User: I'd like to learn what a nanobody needs in order to hold one particular surface, on the phosphopantetheine-binding protein from Halorhodospira. Here are the two chains, each numbered sequentially from its first residue.
Target: MTEETEARIERALREALTEIVPEADVGRLDAERTLHAQLGLDSVDFLRFQAALERTAGVSIPGAHGYRLATLDGCRRYLREKLLAG
Starting nanobody: EVQLVESGGGLVQTGGSLRLSCTASGSISSIIAAGWYRQVPGTQYELVAGIVPSGETYYEDSVKGRFTISRDNAKNTLYLQMNSLKPEDTGMYYCAGDYRGRPHLSWGQGTQVTVSS

Predicted structure:
Amino acid sequence: MTEETEARIERALREALTEIVPEADVGRLDAERTLHAQLGLDSVDFLRFQAALERTAGVSIPGAHGYRLATLDGCRRYLREKLLAG
Amino acid sequence: EVQLVESGGGLVQTGGSLRLSCTASGSISSIIAAGWYRQVPGTQYELVAGIVPSGETYYEDSVKGRFTISRDNAKNTLYLQMNSLKPEDTGMYYCAGDYRGRPHLSWGQGTQVTVSS
Repeated sequence: MTEETEARIERALREALTEIVPEADVGRLDAERTLHAQLGLDSVDFLRFQAALERTAGVSIPGAHGYRLATLDGCRRYLREKLLAG
Repeated sequence: EVQLVESGGGLVQTGGSLRLSCTASGSISSIIAAGWYRQVPGTQYELVAGIVPSGETYYEDSVKGRFTISRDNAKNTLYLQMNSLKPEDTGMYYCAGDYRGRPHLSWGQGTQVTVSS
């Protein structure tokens, strides 16, 4: 795991979240609580977030993996796996 | 090969209840994170409910207040309690999850839920 990979993950998350919630501040989010509760996301918002994250991180996210993206911590672990495997 | 096995579906009238179960085949110790999905014919898969490692749950808007996801780590089983069922809930239900020792288990064959009017 490199500093550059972690920076890429953080940038991808910031960009994807601000696409859905423009004033989102990733640094103020609890990494273990759901994005749904913290940002008031409904199911459509979460699907948009997932699609945005595919673009900003440059990875494919199968539909069956959506449950893994419900928290920042989950997203970080998921993206580390995808980027290290690639 | 280890797969998740969904069960508990069936035919039920509007307003009825069903409890779905999801168990991993093989040796697995505990559920870390998981979700239930459904597919209504002619649509994409929809994440209906999920549970994160802290135990916090979240739901698709149309099922909030009617469905409850839970886990029993002693039995390595994920549940979906479905109350006040509507015809719109009809579909094939699947689970997916991360278990200690066997992460990223994909769903199995699913379990059919049919809600009649």
Which part of the target does the binder cover?

Expert: It covers a mostly helical patch. At its centre is the stretch from Gly63 to Arg68, where the target's Tyr67 offers a broad aromatic face and Arg68 a positive charge. On one side lie Glu32, Arg33 and Thr34 in a loop, followed by His36. Ala70 and Thr71 add small surfaces, Arg77 adds another positive charge, and Asp42 and Ser43 sit at the edge.

The nanobody meets this patch with all three CDRs and some framework. Its Tyr37 side chain hydrogen-bonds to the target's backbone around Gly63 to Tyr67, its Glu56 forms a salt bridge with Arg33, and its Asp98 forms one with Arg68. Everything here, structures and binding effects alike, comes from computer prediction; nothing has been measured.

User: Let's start with Ile32Leu/Tyr58Phe, in CDR1 and CDR2. Does this pair do anything to binding at all?

Expert: Yes, it is predicted to strengthen it by a large margin, so this variant becomes the incumbent. Tyr58 lies against the target's His36 and Ala70, and Phe58 keeps that packing without the hydroxyl. Ile32 has no steady contact, while Leu32 lightly touches Arg77. A hydrogen bond from the binder's Asp98 to Tyr67 is lost along the way. Perhaps a purely nonpolar ring suits the surface by Ala70, but the two mutations came together and their shares can't be separated.

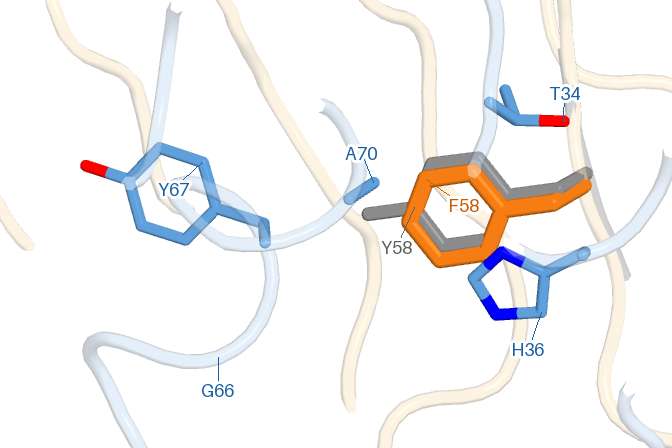
Tyr58Phe in the binder, with the old side chain in gray, the new one in orange, and the target's Thr34, His36, Gly66, Tyr67 and Ala70 in blue. These views use one predicted model apiece and draw its polar contacts as dashes; the discussion ignores those that don't recur across predictions.

User: What happens to affinity for the target when Phe58Asn/His104Trp is introduced into that incumbent?

Expert: Affinity is predicted to fall sharply, and the incumbent stays. Before the change, Phe58 packs against the target's His36 and Ala70, and His104 in CDR3 makes slight contact with Arg68. Afterwards the model can't place the binder reliably, so there are no new contacts to interpret. Asn58 is smaller and polar, which probably forfeits the aromatic packing, though the bulky Trp104 may share the blame.

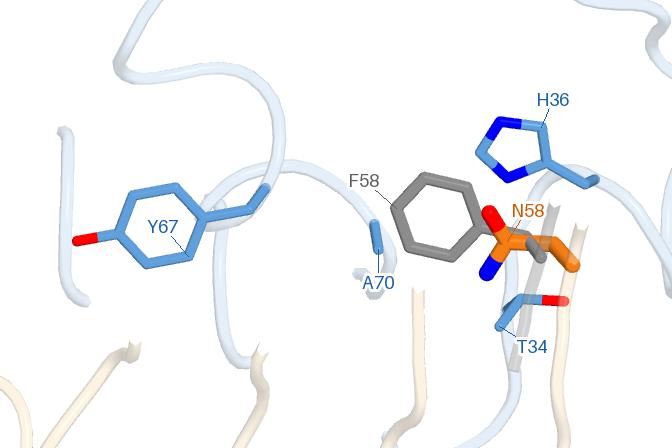
Phe58Asn in the binder, beside the target's Thr34, His36, Tyr67 and Ala70.

User: Is Val52Asn, in CDR2, tolerated without loss of affinity?

Expert: No, a large loss is predicted, and the incumbent is kept. Val52 nestles against the target's Thr34 and Thr71. With Asn52 the predicted complex is no longer dependable. The likely reason is polarity: an amide replaces a compact nonpolar side chain in a packed spot.

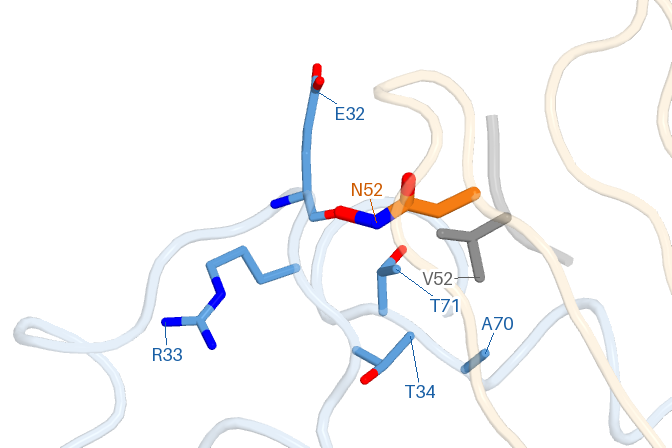
Val52Asn in the binder, beside the target's Glu32, Arg33, Thr34, Ala70 and Thr71.

User: Does Glu56Ser, also in CDR2, do anything to binding at all?

Expert: Yes, it is predicted to weaken it severely, so the incumbent is unchanged. Glu56 does several jobs at once: it forms a salt bridge with the target's Arg33, hydrogen-bonds to Thr34 through both backbone and side chain, and packs on both residues. Ser56 is short and uncharged, so it can't replace the salt bridge, and that probably matters most. The model finds no trustworthy binding arrangement for this variant.

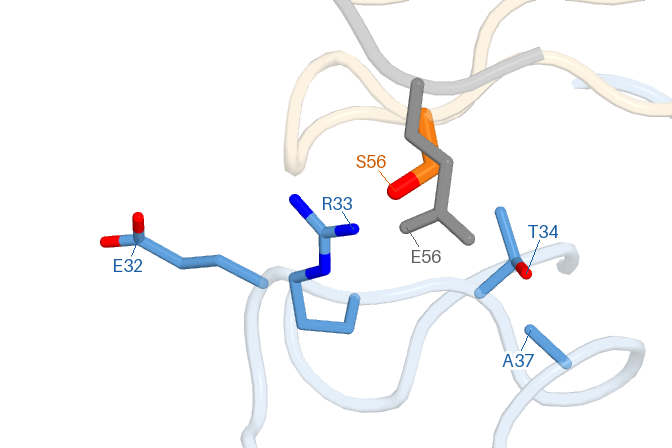
Glu56Ser in the binder, laid onto the earlier design's pose, beside the target's Glu32, Arg33, Thr34 and Ala37.

User: What happens to affinity when Phe58Leu/Ala96Trp is introduced, combining CDR2 with CDR3?

Expert: Affinity is predicted to drop a great deal, and the incumbent remains. Phe58 rests on the target's His36 and Ala70, while Ala96 is a small residue packed against Tyr67. Leu58 stays nonpolar but loses the ring, and Trp96 puts a very large side chain where a methyl group had fitted. Either could be at fault. The pair doesn't tell us which, and the pose is too uncertain to help.

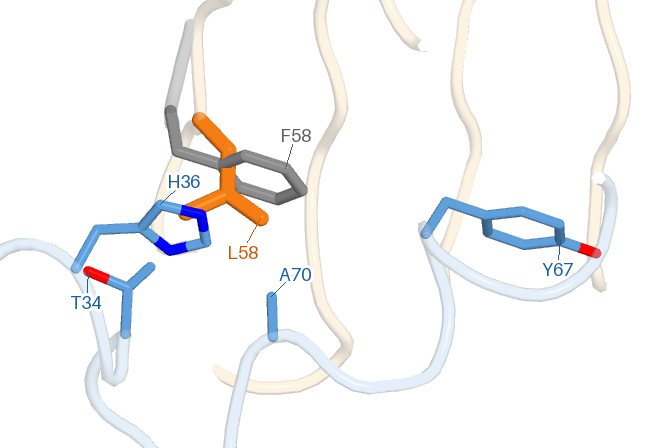
Phe58Leu in the binder, laid onto the earlier design's pose, beside the target's Thr34, His36, Tyr67 and Ala70.

User: Is Leu32Asn, in CDR1, tolerated without loss of affinity?

Expert: Yes, it is tolerated, with predicted affinity about the same. Since it brings no gain, the incumbent keeps Leu32. Both side chains only graze the target's Arg77, so a swap from nonpolar to polar probably has little to disturb here.

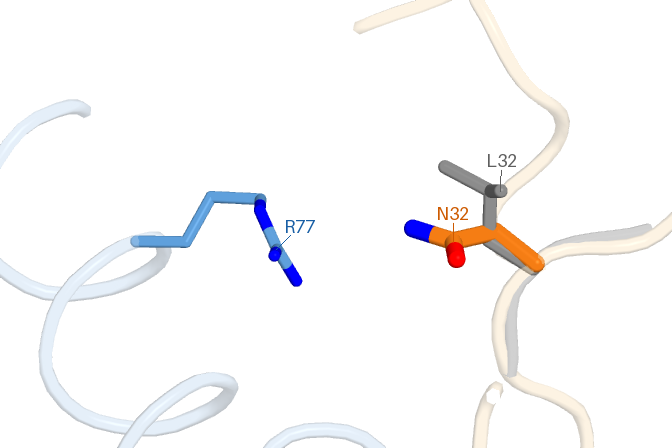
Leu32Asn in the binder, beside the target's Arg77.

User: Does Gly97Arg/Asp98Tyr, in CDR3, do anything to binding at all?

Expert: Yes, the prediction is a much weaker binder, so the incumbent stands. Gly97 hydrogen-bonds to the target's Tyr67 through its own backbone. Asp98 does the same, packs on Tyr67 and Arg68, and forms a salt bridge with Arg68. The double variant has no reliable pose. It removes a negative charge facing Arg68 and adds a positive one next door, a plausible cause, but the two effects can't be told apart here.

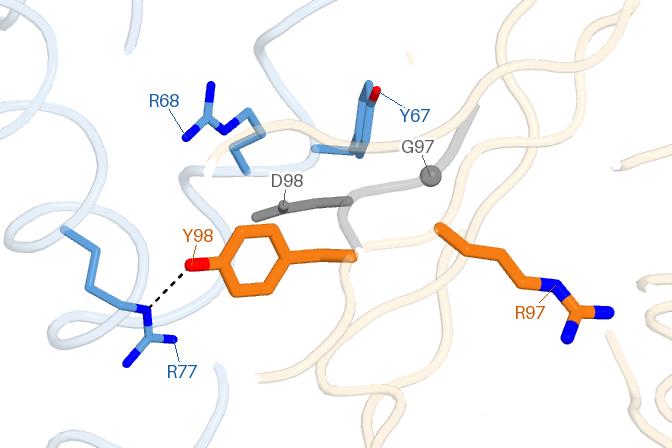
Gly97Arg and Asp98Tyr in the binder, beside the target's Tyr67, Arg68 and Arg77.

User: What happens to affinity for the target with Ala34Leu, in CDR1?

Expert: A steep fall is predicted, and the incumbent is retained. Ala34 makes only faint contact with the target's Tyr67, so little direct binding is at stake. Leu34 is bulkier, and the simplest inference is that it doesn't fit in the space available. The model offers no dependable pose to confirm that.

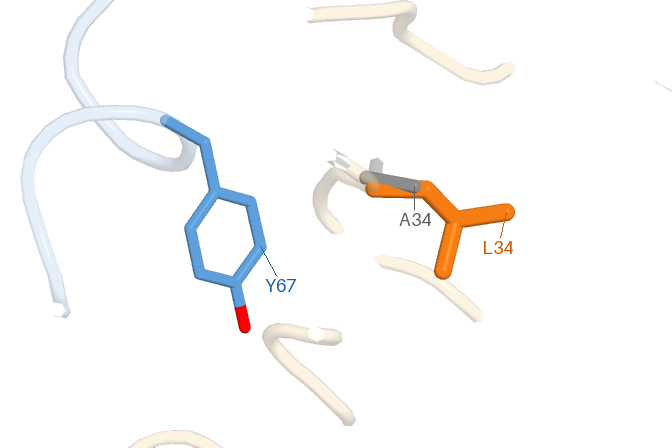
Ala34Leu in the binder, laid onto the earlier design's pose, beside the target's Tyr67.

User: Is Ser54Asn/Leu105Pro, one mutation in CDR2 and one in CDR3, tolerated without loss of affinity?

Expert: Yes, and predicted affinity even improves, so this variant is the new incumbent. The side chain of Ser54 hydrogen-bonds to the target's backbone at Glu32, and Asn54 preserves that bond. Leu105 has a marginal contact with Tyr67, which Pro105 gives up. The contacts therefore don't explain the gain, and neither mutation can be credited alone.

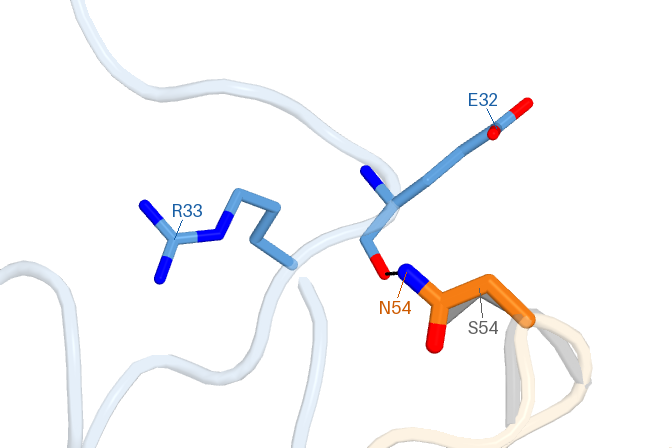
Ser54Asn in the binder, beside the target's Glu32 and Arg33.

User: On the new incumbent, does Leu32Glu/Ala34Phe in CDR1 do anything to binding at all?

Expert: Yes, it is predicted to weaken it, plainly though not drastically, so the incumbent holds. Glu32 gains a salt bridge with the target's Arg77, where Leu32 had only a light touch. Phe34, like Ala34 before it, barely reaches Tyr67. The binder's Asp61 also comes to pack on Asp42. One new salt bridge evidently doesn't make up for the rest, and the extra bulk of Phe34 is a possible cost, but the pair leaves that open.

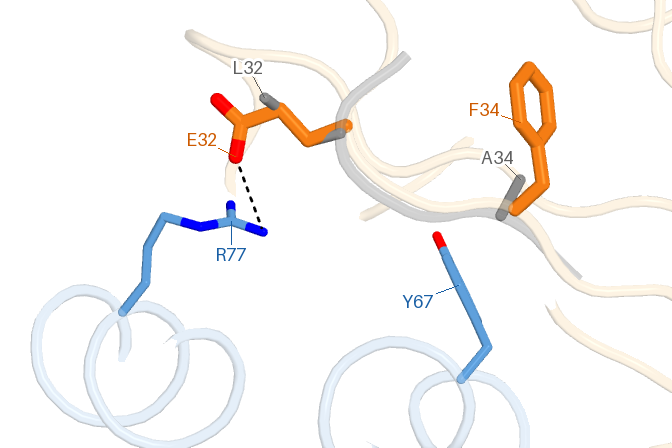
Leu32Glu and Ala34Phe in the binder, beside the target's Tyr67 and Arg77.

User: What happens to affinity when Ala34Gly/Val52Leu is introduced, spanning CDR1 and CDR2?

Expert: Affinity is predicted to fall heavily, and the incumbent is kept. Gly34 brushes Tyr67 much as Ala34 did. The larger change is at position 52: Val52 packs well on the target's Thr34 and Thr71, whereas Leu52 only skims Tyr67, Ala70 and Thr71. Elsewhere, Tyr37 no longer packs on Tyr67, Glu56 no longer packs on Arg33, and Asn54 loses its bond to the Glu32 backbone. A few new contacts, such as the binder's Phe58 on Thr34, don't compensate. The longer Leu52 may be pushing the loop out of place, though Gly34 could contribute.

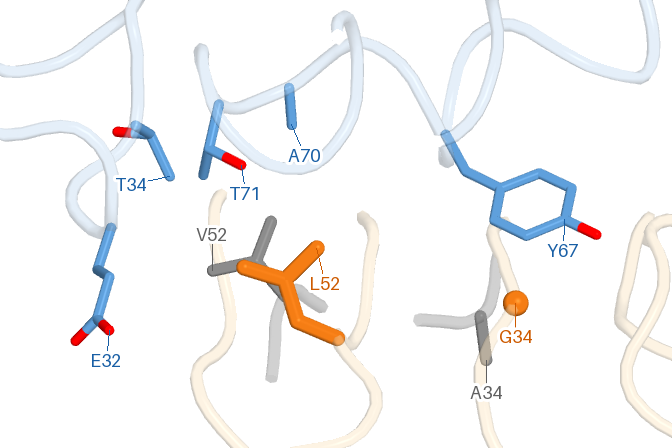
Ala34Gly and Val52Leu in the binder, beside the target's Glu32, Thr34, Tyr67, Ala70 and Thr71.

User: Is Asp98Leu, on its own in CDR3, tolerated without loss of affinity?

Expert: No, much of the affinity is predicted to be lost, and the incumbent doesn't change. In the incumbent, Asp98 forms salt bridges with both Arg68 and Arg77 of the target, and its backbone hydrogen-bonds to Tyr67. Leu98 is similar in size but has no charge to offer two arginines, which is the likely problem. No confident arrangement emerges for the variant.

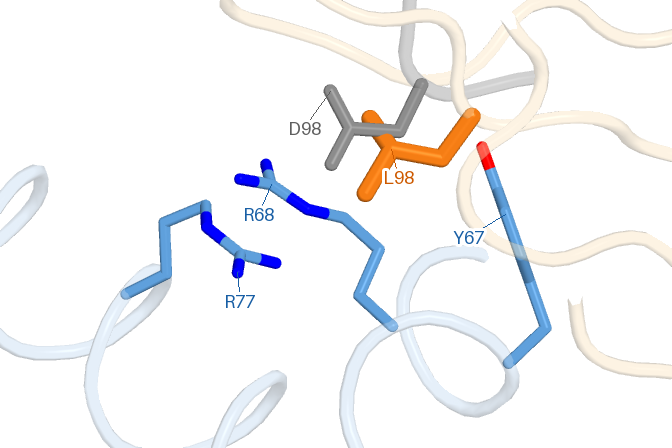
Asp98Leu in the binder, beside the target's Tyr67, Arg68 and Arg77.

User: Does Pro53Gly, in CDR2, do anything to binding at all?

Expert: Yes, it is predicted to strengthen it, and this variant becomes the incumbent. Neither Pro53 nor Gly53 has a steady contact with the target, so the effect isn't a direct one. Leu32 does now pack more firmly on Arg77, but that hardly accounts for the gain. Glycine is more flexible than proline and might let the loop settle better; the contacts can't show it.

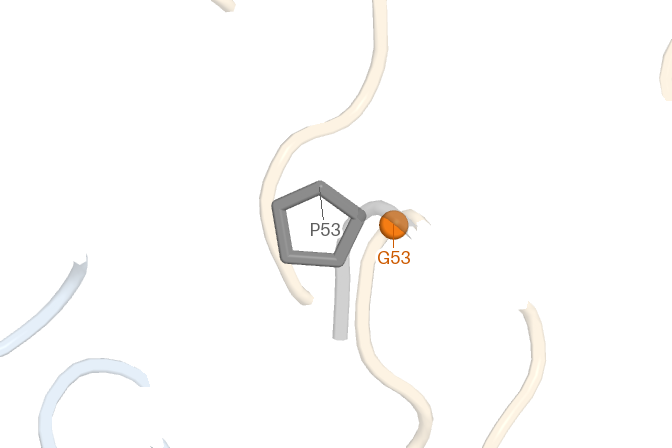
Pro53Gly in the binder, with no target residue close enough to be drawn.

User: What happens to affinity for the target when Glu56Asn is introduced into this latest incumbent?

Expert: Affinity is predicted to collapse, so the incumbent stays. Glu56 still holds Arg33 by a salt bridge and hydrogen-bonds to the target's backbone at Thr34. Asn56 is polar and could in principle hydrogen-bond, but it has no charge for Arg33. As with Ser56, the model no longer finds a reliable pose, which suggests that polarity alone isn't enough here.

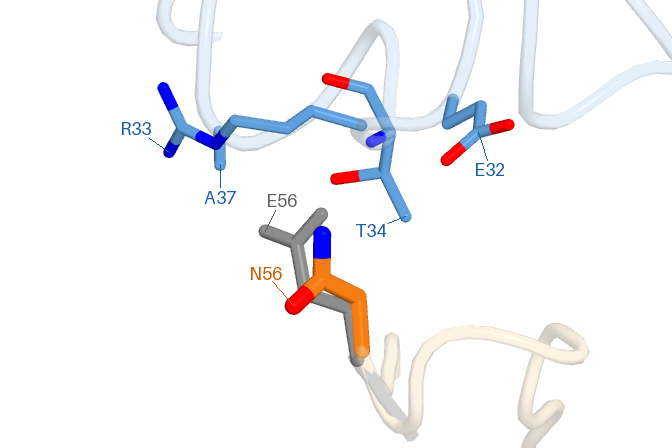
Glu56Asn in the binder, laid onto the earlier design's pose, beside the target's Glu32, Arg33, Thr34 and Ala37.

User: Is His104Ile, in CDR3, tolerated without loss of affinity?

Expert: No, some affinity is predicted to be lost, a plain drop rather than a collapse, and the incumbent is kept. His104 packs on the target's Arg68, while Ile104 has no steady contact at all. A nonpolar, branched side chain is probably a poorer partner for an arginine than a polar aromatic ring.

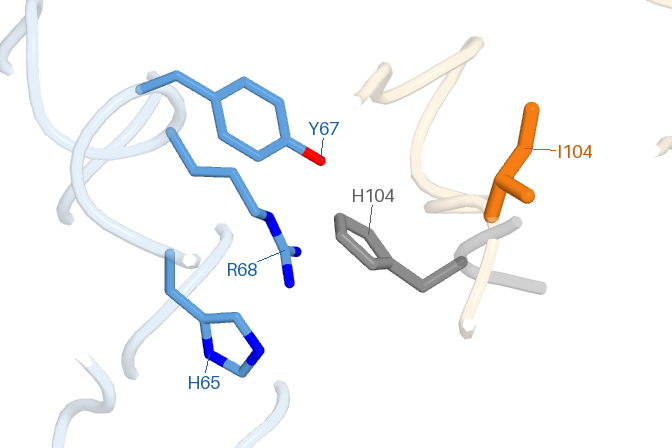
His104Ile in the binder, beside the target's His65, Tyr67 and Arg68.

User: Does Phe58Asp, in CDR2, do anything to binding at all?

Expert: Yes, it is predicted to weaken it drastically, and the incumbent is unchanged. Phe58 packs on His36 and Ala70 of the target. Asp58 swaps that ring for a small, charged group, which probably can't fill the same nonpolar space, and the predicted pose is lost. This time the mutation stands alone, so the effect belongs to position 58.

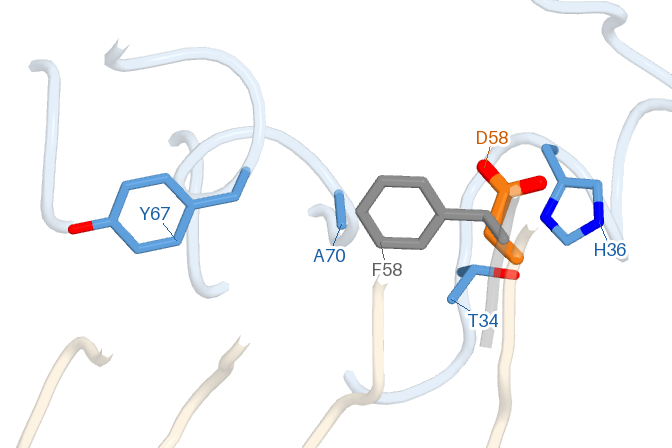
Phe58Asp in the binder, beside the target's Thr34, His36, Tyr67 and Ala70.

User: So which design comes out best, and how does it differ from the start?

Expert: The best is the variant that took on Pro53Gly. It carries five mutations relative to the start: Ile32Leu, Pro53Gly, Ser54Asn, Tyr58Phe and Leu105Pro. It is predicted to bind far better than the starting nanobody, with a confidently modelled interface, though whether it really binds is unknown.
Best design: EVQLVESGGGLVQTGGSLRLSCTASGSISSILAAGWYRQVPGTQYELVAGIVGNGETFYEDSVKGRFTISRDNAKNTLYLQMNSLKPEDTGMYYCAGDYRGRPHPSWGQGTQVTVSS

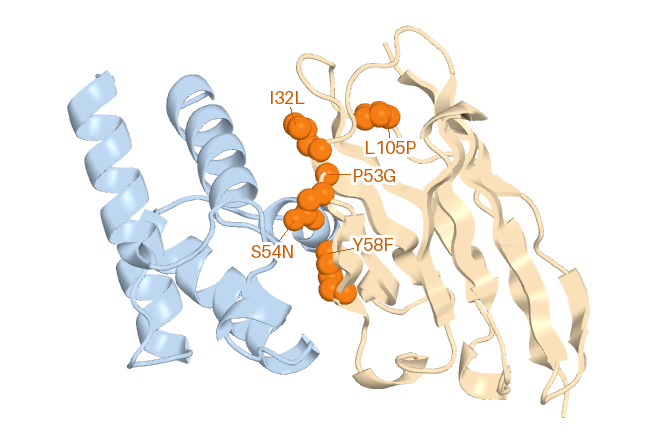
The whole complex, with the target in pale blue, the binder in pale orange, and the side chains that differ from the start as orange spheres.

User: What does this target want from a binder, then?

Expert: The predictions favor two acidic anchors. Position 56 needs glutamate for the target's Arg33 and Thr34; Ser and Asn both fail there. Position 98 needs aspartate facing Arg68; Leu alone fails, and so does Tyr paired with Gly97Arg.

Between them, the surface favors well-fitted packing. Position 58 wants an aromatic ring against His36 and Ala70: Tyr and Phe both serve, Asp alone is very damaging, and Asn and Leu fail in pairs. Position 52 wants a compact nonpolar residue such as valine beside Thr34 and Thr71. Asn fails there, and Leu looks poor, though it was tried only alongside Ala34Gly. Position 104 favors histidine on Arg68 over isoleucine.

Near Tyr67, small residues look safest. Leu34 is harmful, and Phe34 and Trp96 both appear in weakened pairs. Position 32 is more forgiving, with Leu and Asn about equal, and a salt bridge from Glu32 to Arg77 didn't rescue its pair.

Position 53 shows that a residue without contacts can still matter, since glycine is favored over proline there. Asn54 and Pro105 are favored as a pair, their separate shares unknown. Above all, avoid removing the charges at 56 and 98, or putting polar groups where 52 and 58 pack.